Designing a minibinder against bacterial translation initiation factor 2

The target is a portion of bacterial translation initiation factor 2, which helps position the initiator tRNA on the ribosome. The site is a set of beta strands and adjoining loops, with hydrophobic side chains among charged ones.

Target sequence: MKGMLDPEYKESVIGHAEVRNTFKVSKVGTIAGCMVTSGKITRNAEARLVRDGIVVHEGKIDSLKRFKDDAKEVAQGYECGITLVSYTDVREGDVIEAYIMETVER

Starting binder, 73 residues: GISEADLDLLEDFVLMIMRMARILRGMSPAERERRFRMYRAAAEELFRDEELRRVVIEEMRKVVERANAADRQ

The two are predicted to dock like this:
């Protein structure tokens, strides 16, 4: 029992997407029309919303779509539609920074 | 409220609008206006929900205006 530690976690940034358009629909929420500018965005990633270099929101991705299909991931150079769980104040020029939490083994 | 068909159309238009910026770069302002009018007519015909129709049309207009403004630079 001695030496047993709680797992430590680290963030691993996996990609960035620039918000190019927003579609604010009362019954749907806000859809961010994005271009993936580095790495990839995955459906299971957590997201920081960065505006003018400042994190204005941190939360989960609600949906990720590429073309007509739900997507598990979208790579650099492609457009996608992203919604964030319970957050509607996404603006053009915002950057979505996608990251995952990884356990650090000891 | 909003039908599943209107939600599917919204997703189609969102992605088409995202691609418009690249496509419009190679067009004249007159060609951009023609393309906008085609897409506006489609949105007016296809969307039953007034808010979805308005949001999509407004965003398409913004994309055209940005492309025209970029040419003037």
């Amino acid at each position: 029992m001695k030496g047993m530690l709680d797992p430590e976690y680290k963030e691993s940034v996996i990609g960035h997407a620039e918000v190019r358009n927003t579609f604010k629909v009362s019954k749907v929420g806000t859809i961010a029309g994005c271009m993936v500018t580095s790495g990839k965005i995955t459906r299971n990633a957590e997201a920081r919303l960065v505006r003018d270099g400042i994190v204005v929101h941190e939360g989960k991705i609600d949906s990720l779509k590429r073309f007509k299909d739900d997507a598990k991931e979208v790579a650099q150079g492609y457009e996608c539609g992203i919604t964030l769980v319970s957050y509607t104040d996404v603006r053009e020029g915002d950057v979505i920074e996608a990251y995952i939490m990884e356990t650090v083994e000891r | 409220g909003i039908s599943e068909a209107d939600l599917d159309l919204l997703e189609d238009f969102v992605l088409m609008i995202m691609r418009m910026a690249r496509i419009l770069r190679g067009m004249s302002p007159a060609e951009r206006e023609r393309r906008f009018r085609m897409y506006r007519a489609a949105a007016e015909e296809l969307f039953r929900d007034e808010e979805l129709r308005r949001v999509v049309i407004e965003e398409m207009r913004k994309v055209v205006e940005r492309a025209n403004a970029a040419d003037r630079q």

All structures and binding effects described here are predicted by computation, not measured at the bench.

The binder's first helix lies against target Phe23, Ile31, Gly33 and the stretch from Lys65 to Lys68. Its third helix meets target Asn21, Phe23, Val25, Ser26 and Glu92. Mutations always refer to the binder, and each variant is built on and compared with the best design so far, called the reference.

The binder bearing L15F and E59K is predicted to engage the target about as tightly as the reference, so neither is kept. In the first helix, Phe15 touches target Arg66, Phe67 and Cys80, just as leucine does. In the third, Lys59 turns a like-charge pairing with target Glu92 into a salt bridge and trades a hydrogen bond to target Asn21 for one to the Thr22 backbone. That looks favorable, and the contacts don't explain the absence of a gain.

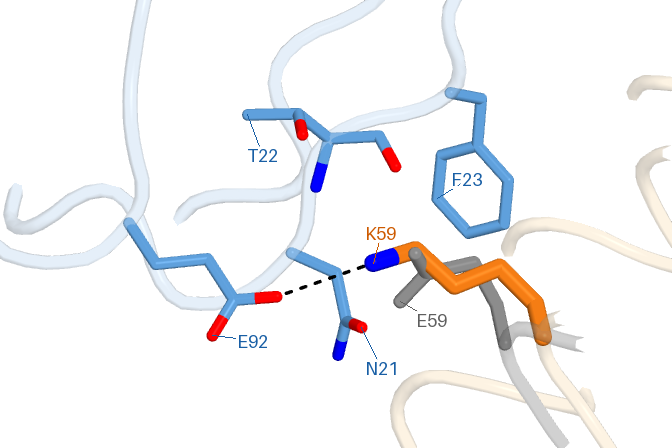
E59K near target Asn21, Thr22, Phe23 and Glu92, with the old side chain gray, the new one orange and target residues blue. These views use one predicted model apiece and draw its polar contacts as dashes; a bond that most other predictions lack is treated as absent in the text.

Bottom line on M18F with L52K: much poorer predicted binding. The binder's Met18, in the first helix, normally fits against target Arg20, Asn21, Gly33, Cys34 and Glu79, while its Leu52, in the third, covers target Val25. The variant has no reliable docked structure, but a rigid ring may fit badly where flexible methionine sits, and lysine is an unlikely partner for valine.

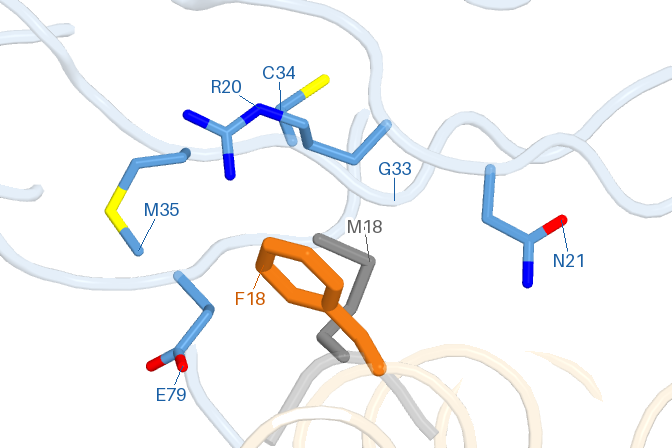
M18F beside target Arg20, Asn21, Gly33, Cys34 and Glu79.

Modeling suggests that L10N with R19F greatly loosens binding. In the reference, these first-helix residues rest on target Ile31 and Phe67, respectively. The new placement is uncertain. Polar asparagine may give up a useful hydrophobic contact, though the phenylalanine could also be responsible.

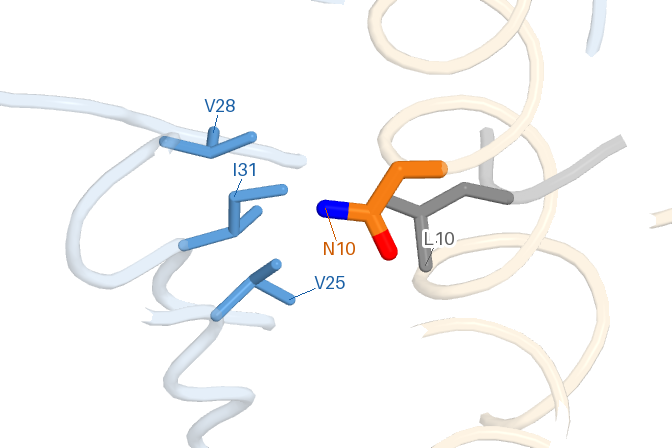
L10N with target Val25, Val28 and Ile31.

Under L52M and V55Q, predicted affinity goes down. Both original third-helix residues touch target Val25, and binder Val55 also meets target Phe23. No dependable complex emerges, but I suspect that a glutamine amide is poorly accommodated on this nonpolar patch.

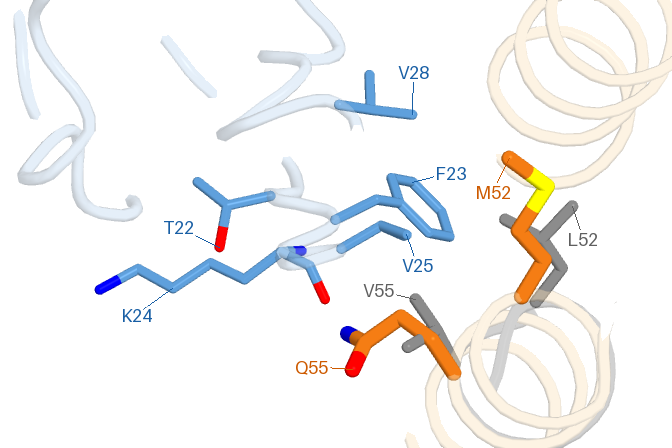
V55Q and L52M facing target Phe23, Lys24 and Val25.

With M18I and V55Q, the binder is expected to hold the target far less tightly than the reference does. Its position is unresolved. V55Q again puts a polar group where valine meets target Phe23 and Val25, while isoleucine, shorter and branched near the backbone, may not follow methionine's path toward target Gly33.

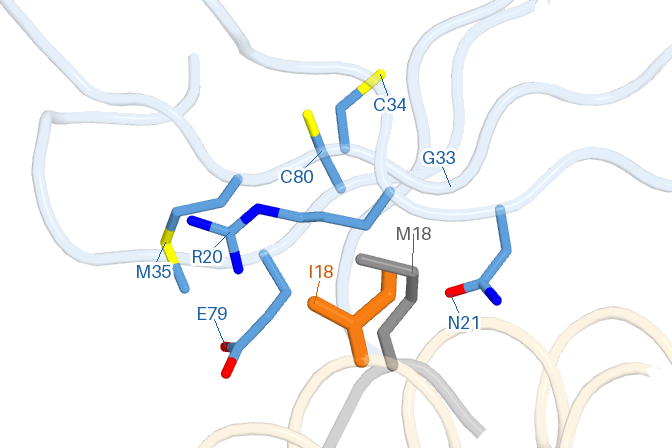
M18I near target Asn21, Gly33, Cys34 and Glu79.

For E51L with R66G, the prediction is much poorer binding. These third-helix mutations remove the groups through which Glu51 hydrogen-bonds to target Ser26 and binder Arg66 pairs with target Glu92. Glycine can also destabilize a helix. Any of these could matter, and there is no trustworthy structure to distinguish them.

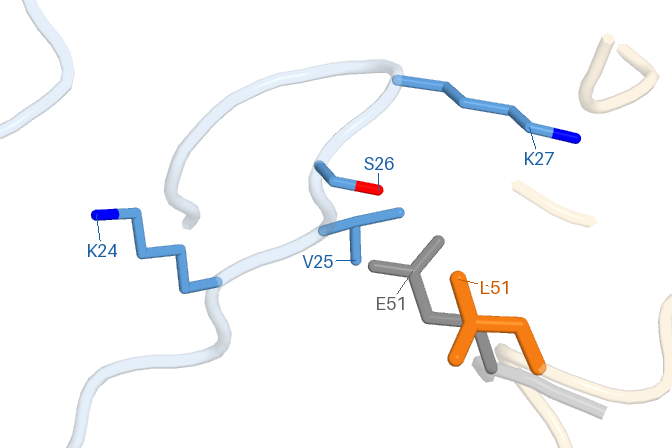
E51L alongside target Val25, Ser26 and Lys27.

The calculation suggests that M18Y with E51I loosens binding sharply. The variant cannot be placed with confidence. Tyrosine may be too bulky for methionine's spot over target Gly33, and isoleucine cannot reproduce glutamate's hydrogen bonds to the side chain and backbone of target Ser26.

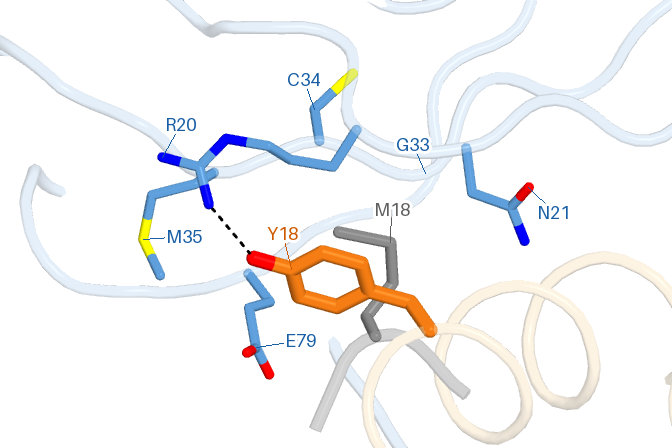
M18Y among target Arg20, Asn21, Gly33 and Glu79.

Under M18Y and R19H, computed affinity falls steeply. Two flexible neighbors, which in the reference reach target Gly33 and Phe67 respectively, both become rings. Poor shape matching is plausible, although the new contacts cannot be established.

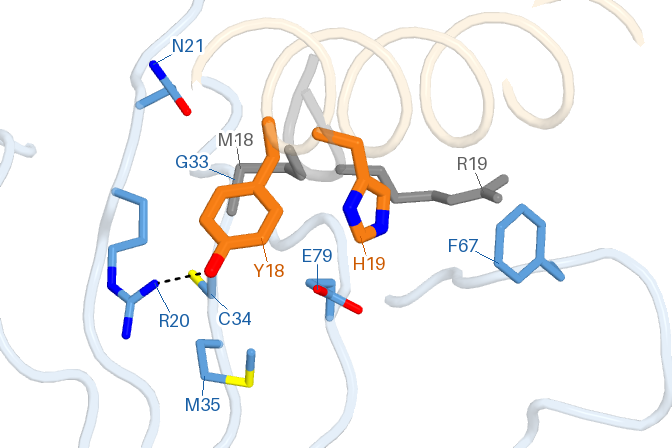
M18Y and R19H with target Asn21, Gly33, Phe67 and Glu79.

The binder carrying L15K and E51V is predicted to engage the target much more weakly. No clear binding arrangement results. Lysine brings a positive charge to where leucine touches target Arg66, Phe67 and Cys80, in an already basic stretch. Valine cannot hydrogen-bond to target Ser26 as glutamate does, so both helices may suffer.

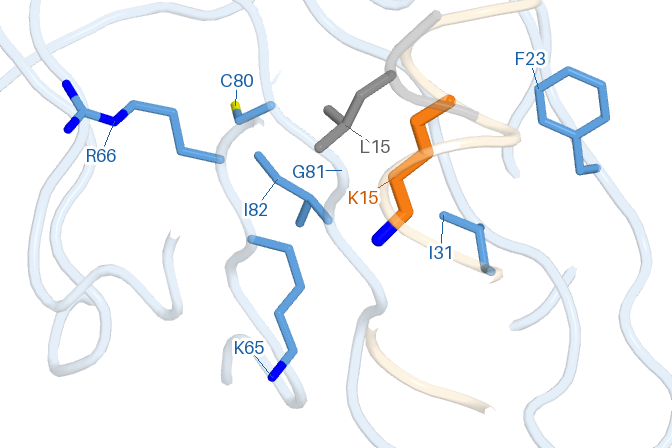
L15K near target Lys65, Arg66, Cys80 and Gly81.

Bottom line on I2L with D12E: greatly improved predicted binding, and this becomes the reference. Leu2, in the binder's opening loop, touches target Lys27 as isoleucine does. Glu12, in the first helix, gives up aspartate's contact with target Lys68 and finds no lasting partner. Elsewhere, binder Met18 gains target Phe23, and binder Arg19 reaches target Glu79 and hydrogen-bonds to the target's Arg66 backbone. The helix may settle better, but the mutated residues' own contacts don't explain the gain.

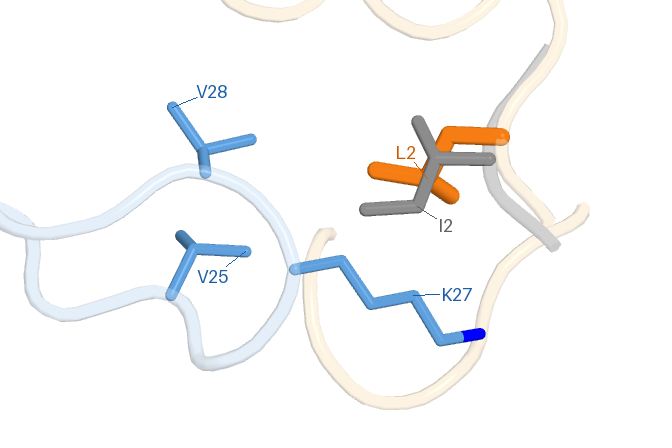
I2L beside target Val25, Lys27 and Val28.

Modeling indicates that E11D with L52M greatly loosens binding relative to the new reference. The docking is unreliable. In the first helix, aspartate may be too short to lie against target Lys65 and form glutamate's salt bridge. Methionine may also cover target Val25 less well than leucine, which would fit both variants containing L52M.

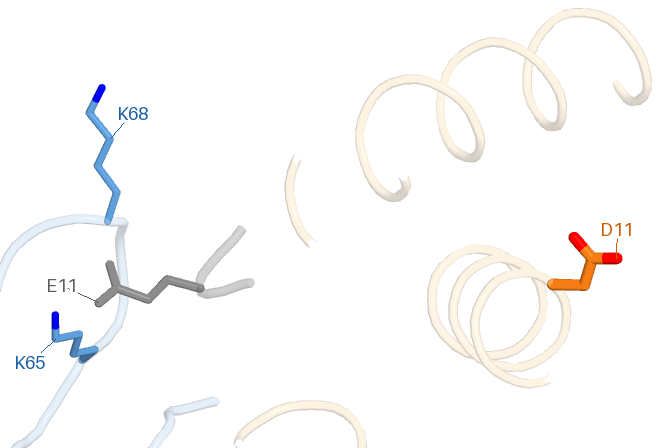
E11D, laid onto the earlier design's pose, with target Lys65 and Lys68.

With M18N and R19N, predicted affinity drops a long way. Binder Asn18 keeps target Gly33 and Glu79 and hydrogen-bonds to the Cys34 backbone, but no longer reaches target Asn21 or Phe23. Binder Asn19 loses the bond to target Arg66 and only grazes Glu79. The third helix also loses Glu59's backbone hydrogen bond to target Asn21 and Lys62's salt bridge to target Glu92. The new hydrogen bond apparently cannot make up for the shorter reach.

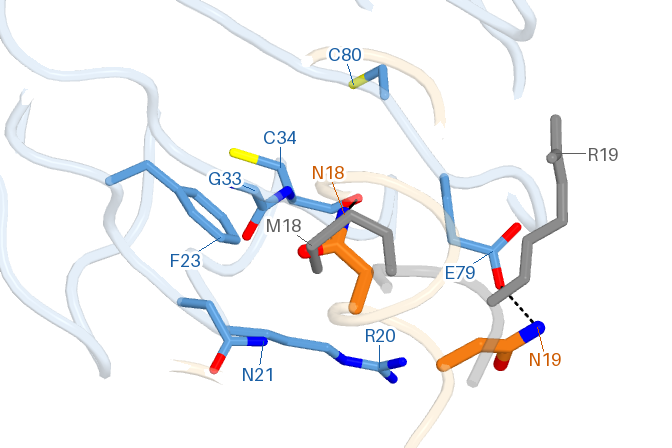
M18N and R19N facing target Asn21, Phe23, Gly33, Cys34 and Glu79.

The binder bearing E11W and I17T is predicted to grip the target far more tightly, and both mutations join the reference. Trp11 sacrifices the salt bridge to target Lys65 but spreads across target Ile31, Ser63, Lys65, Lys68, Gly81 and Thr83. Thr17, also in the first helix, retains isoleucine's contact with target Phe23. Binder Asp8 now meets target Lys68, and binder Glu12 touches target Phe67 and hydrogen-bonds to the Lys68 backbone, while binder Arg19 lets go of target Arg66 and Glu79. A broad ring plausibly suits the space over a glycine and the nonpolar stems of lysines, although its effect cannot be separated from that of I17T.

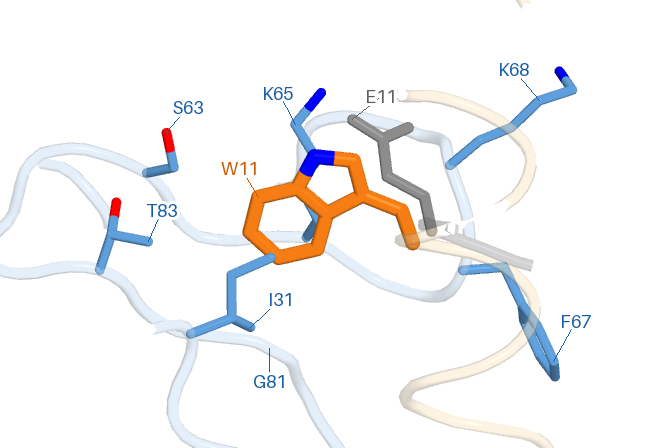
E11W among target Ile31, Ser63, Lys65, Lys68, Gly81 and Thr83.

For G1S with E59N, the verdict is improved predicted binding, and the reference takes on both. At the binder's tip, Ser1 brushes target Lys27, where glycine has no steady partner. Binder Asn59 keeps target Phe23 and hydrogen-bonds to target Asn21 and the Thr22 backbone, without glutamate's negative charge near target Glu92. Binder Arg19 shifts from target Phe67 to Glu79. Since lysine at 59 also removes the repulsion yet brings no gain alongside L15F, the amide's fit may matter more than charge, though neither mutation is tested alone.

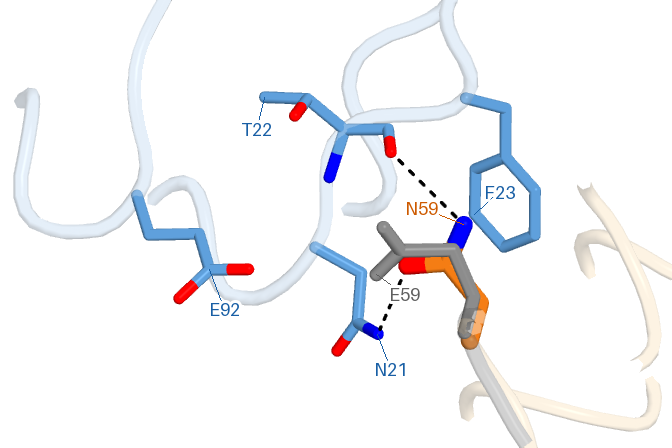
E59N next to target Asn21, Thr22, Phe23 and Glu92.

The calculation suggests that M18Q with R19K loosens binding severely. In the reference, binder Met18 touches target Asn21, Phe23, Gly33 and Glu79, and binder Arg19 also leans on Glu79. The variant has no convincing placement. Glutamine roughly preserves length and lysine preserves charge, so methionine's nonpolar character or arginine's particular shape may be what is missing.

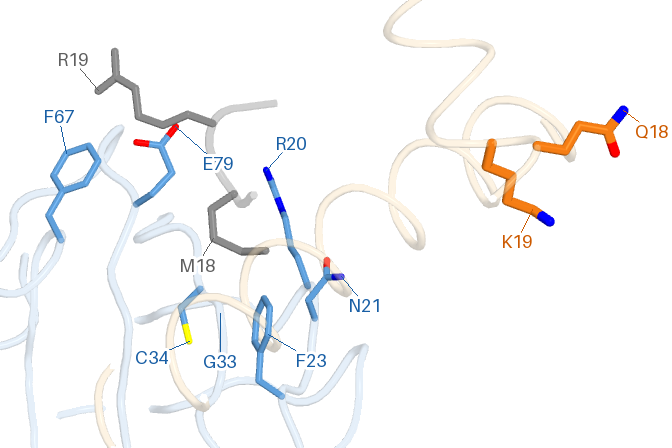
M18Q and R19K, laid onto the earlier design's pose, with target Asn21, Phe23, Gly33 and Glu79.

Under V14I and L15I, computed affinity goes down, so the reference stands. In the first helix, Ile14 keeps valine's contacts with target Phe23 and Ile31, while Ile15 keeps target Arg66, Phe67 and Glu79 but loses Cys80. Binder Met18 trades target Asn21 and Phe23 for Arg20 and Cys34, and binder Trp11 loses target Thr83. The altered shapes may nudge the helix enough to outweigh a new salt bridge from binder Arg19 to target Glu79.

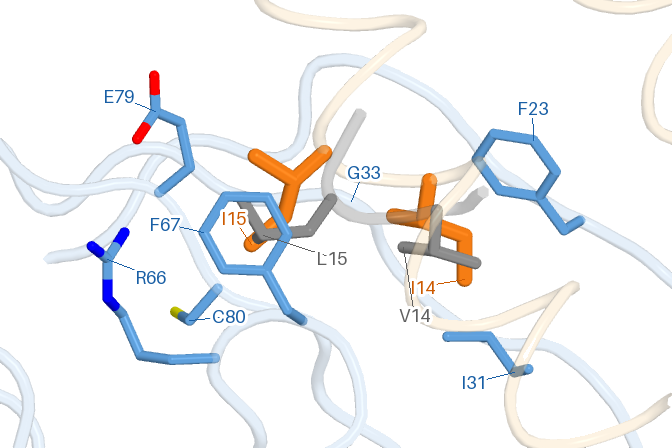
L15I and V14I with target Phe23, Ile31, Arg66, Phe67 and Cys80.

The best design overall carries G1S, I2L, E11W, D12E, I17T and E59N. It has a confidently modeled interface and is predicted to bind far better than the starting binder.

Final sequence: SLSEADLDLLWEFVLMTMRMARILRGMSPAERERRFRMYRAAAEELFRDEELRRVVIENMRKVVERANAADRQ

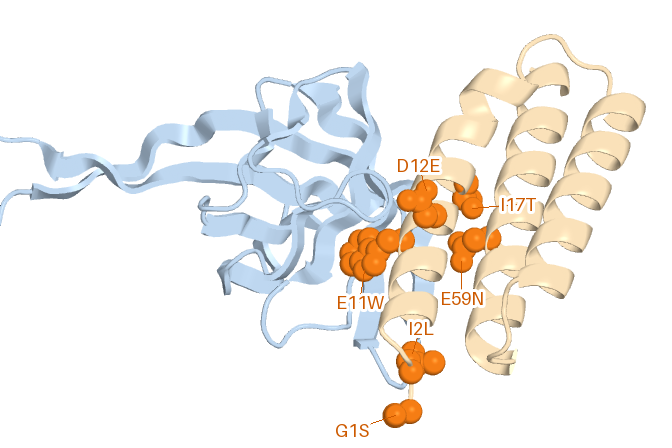
The whole final complex, with the target pale blue, the binder pale orange and side chains that differ from the start as orange spheres.

Because the mutations come in pairs, preferences at single positions are inferences. On the binder's first helix, the predictions favor a broad aromatic at 11 over target Gly81 and Lys65, with nonpolar Leu10 and Val14 on target Ile31. Position 15 suits leucine, or perhaps phenylalanine, reaching target Cys80. Flexible, nonpolar methionine at 18 is the most consistent preference, since every variant replacing it fares far worse. Leu2, Glu12 and Thr17 belong to favorable pairs, and no variant replacing Arg19 helps.

On the third helix, the predictions favor Glu51 hydrogen-bonding to target Ser26, hydrophobic Leu52 and Val55 over target Val25, a small neutral amide at 59 beside target Asn21, and positive residues at 62 and 66 facing target Glu92. They argue against rings, branching or amides at binder position 18, shortening position 11 to aspartate, and polar or charged side chains at 10, 15, 52 and 55.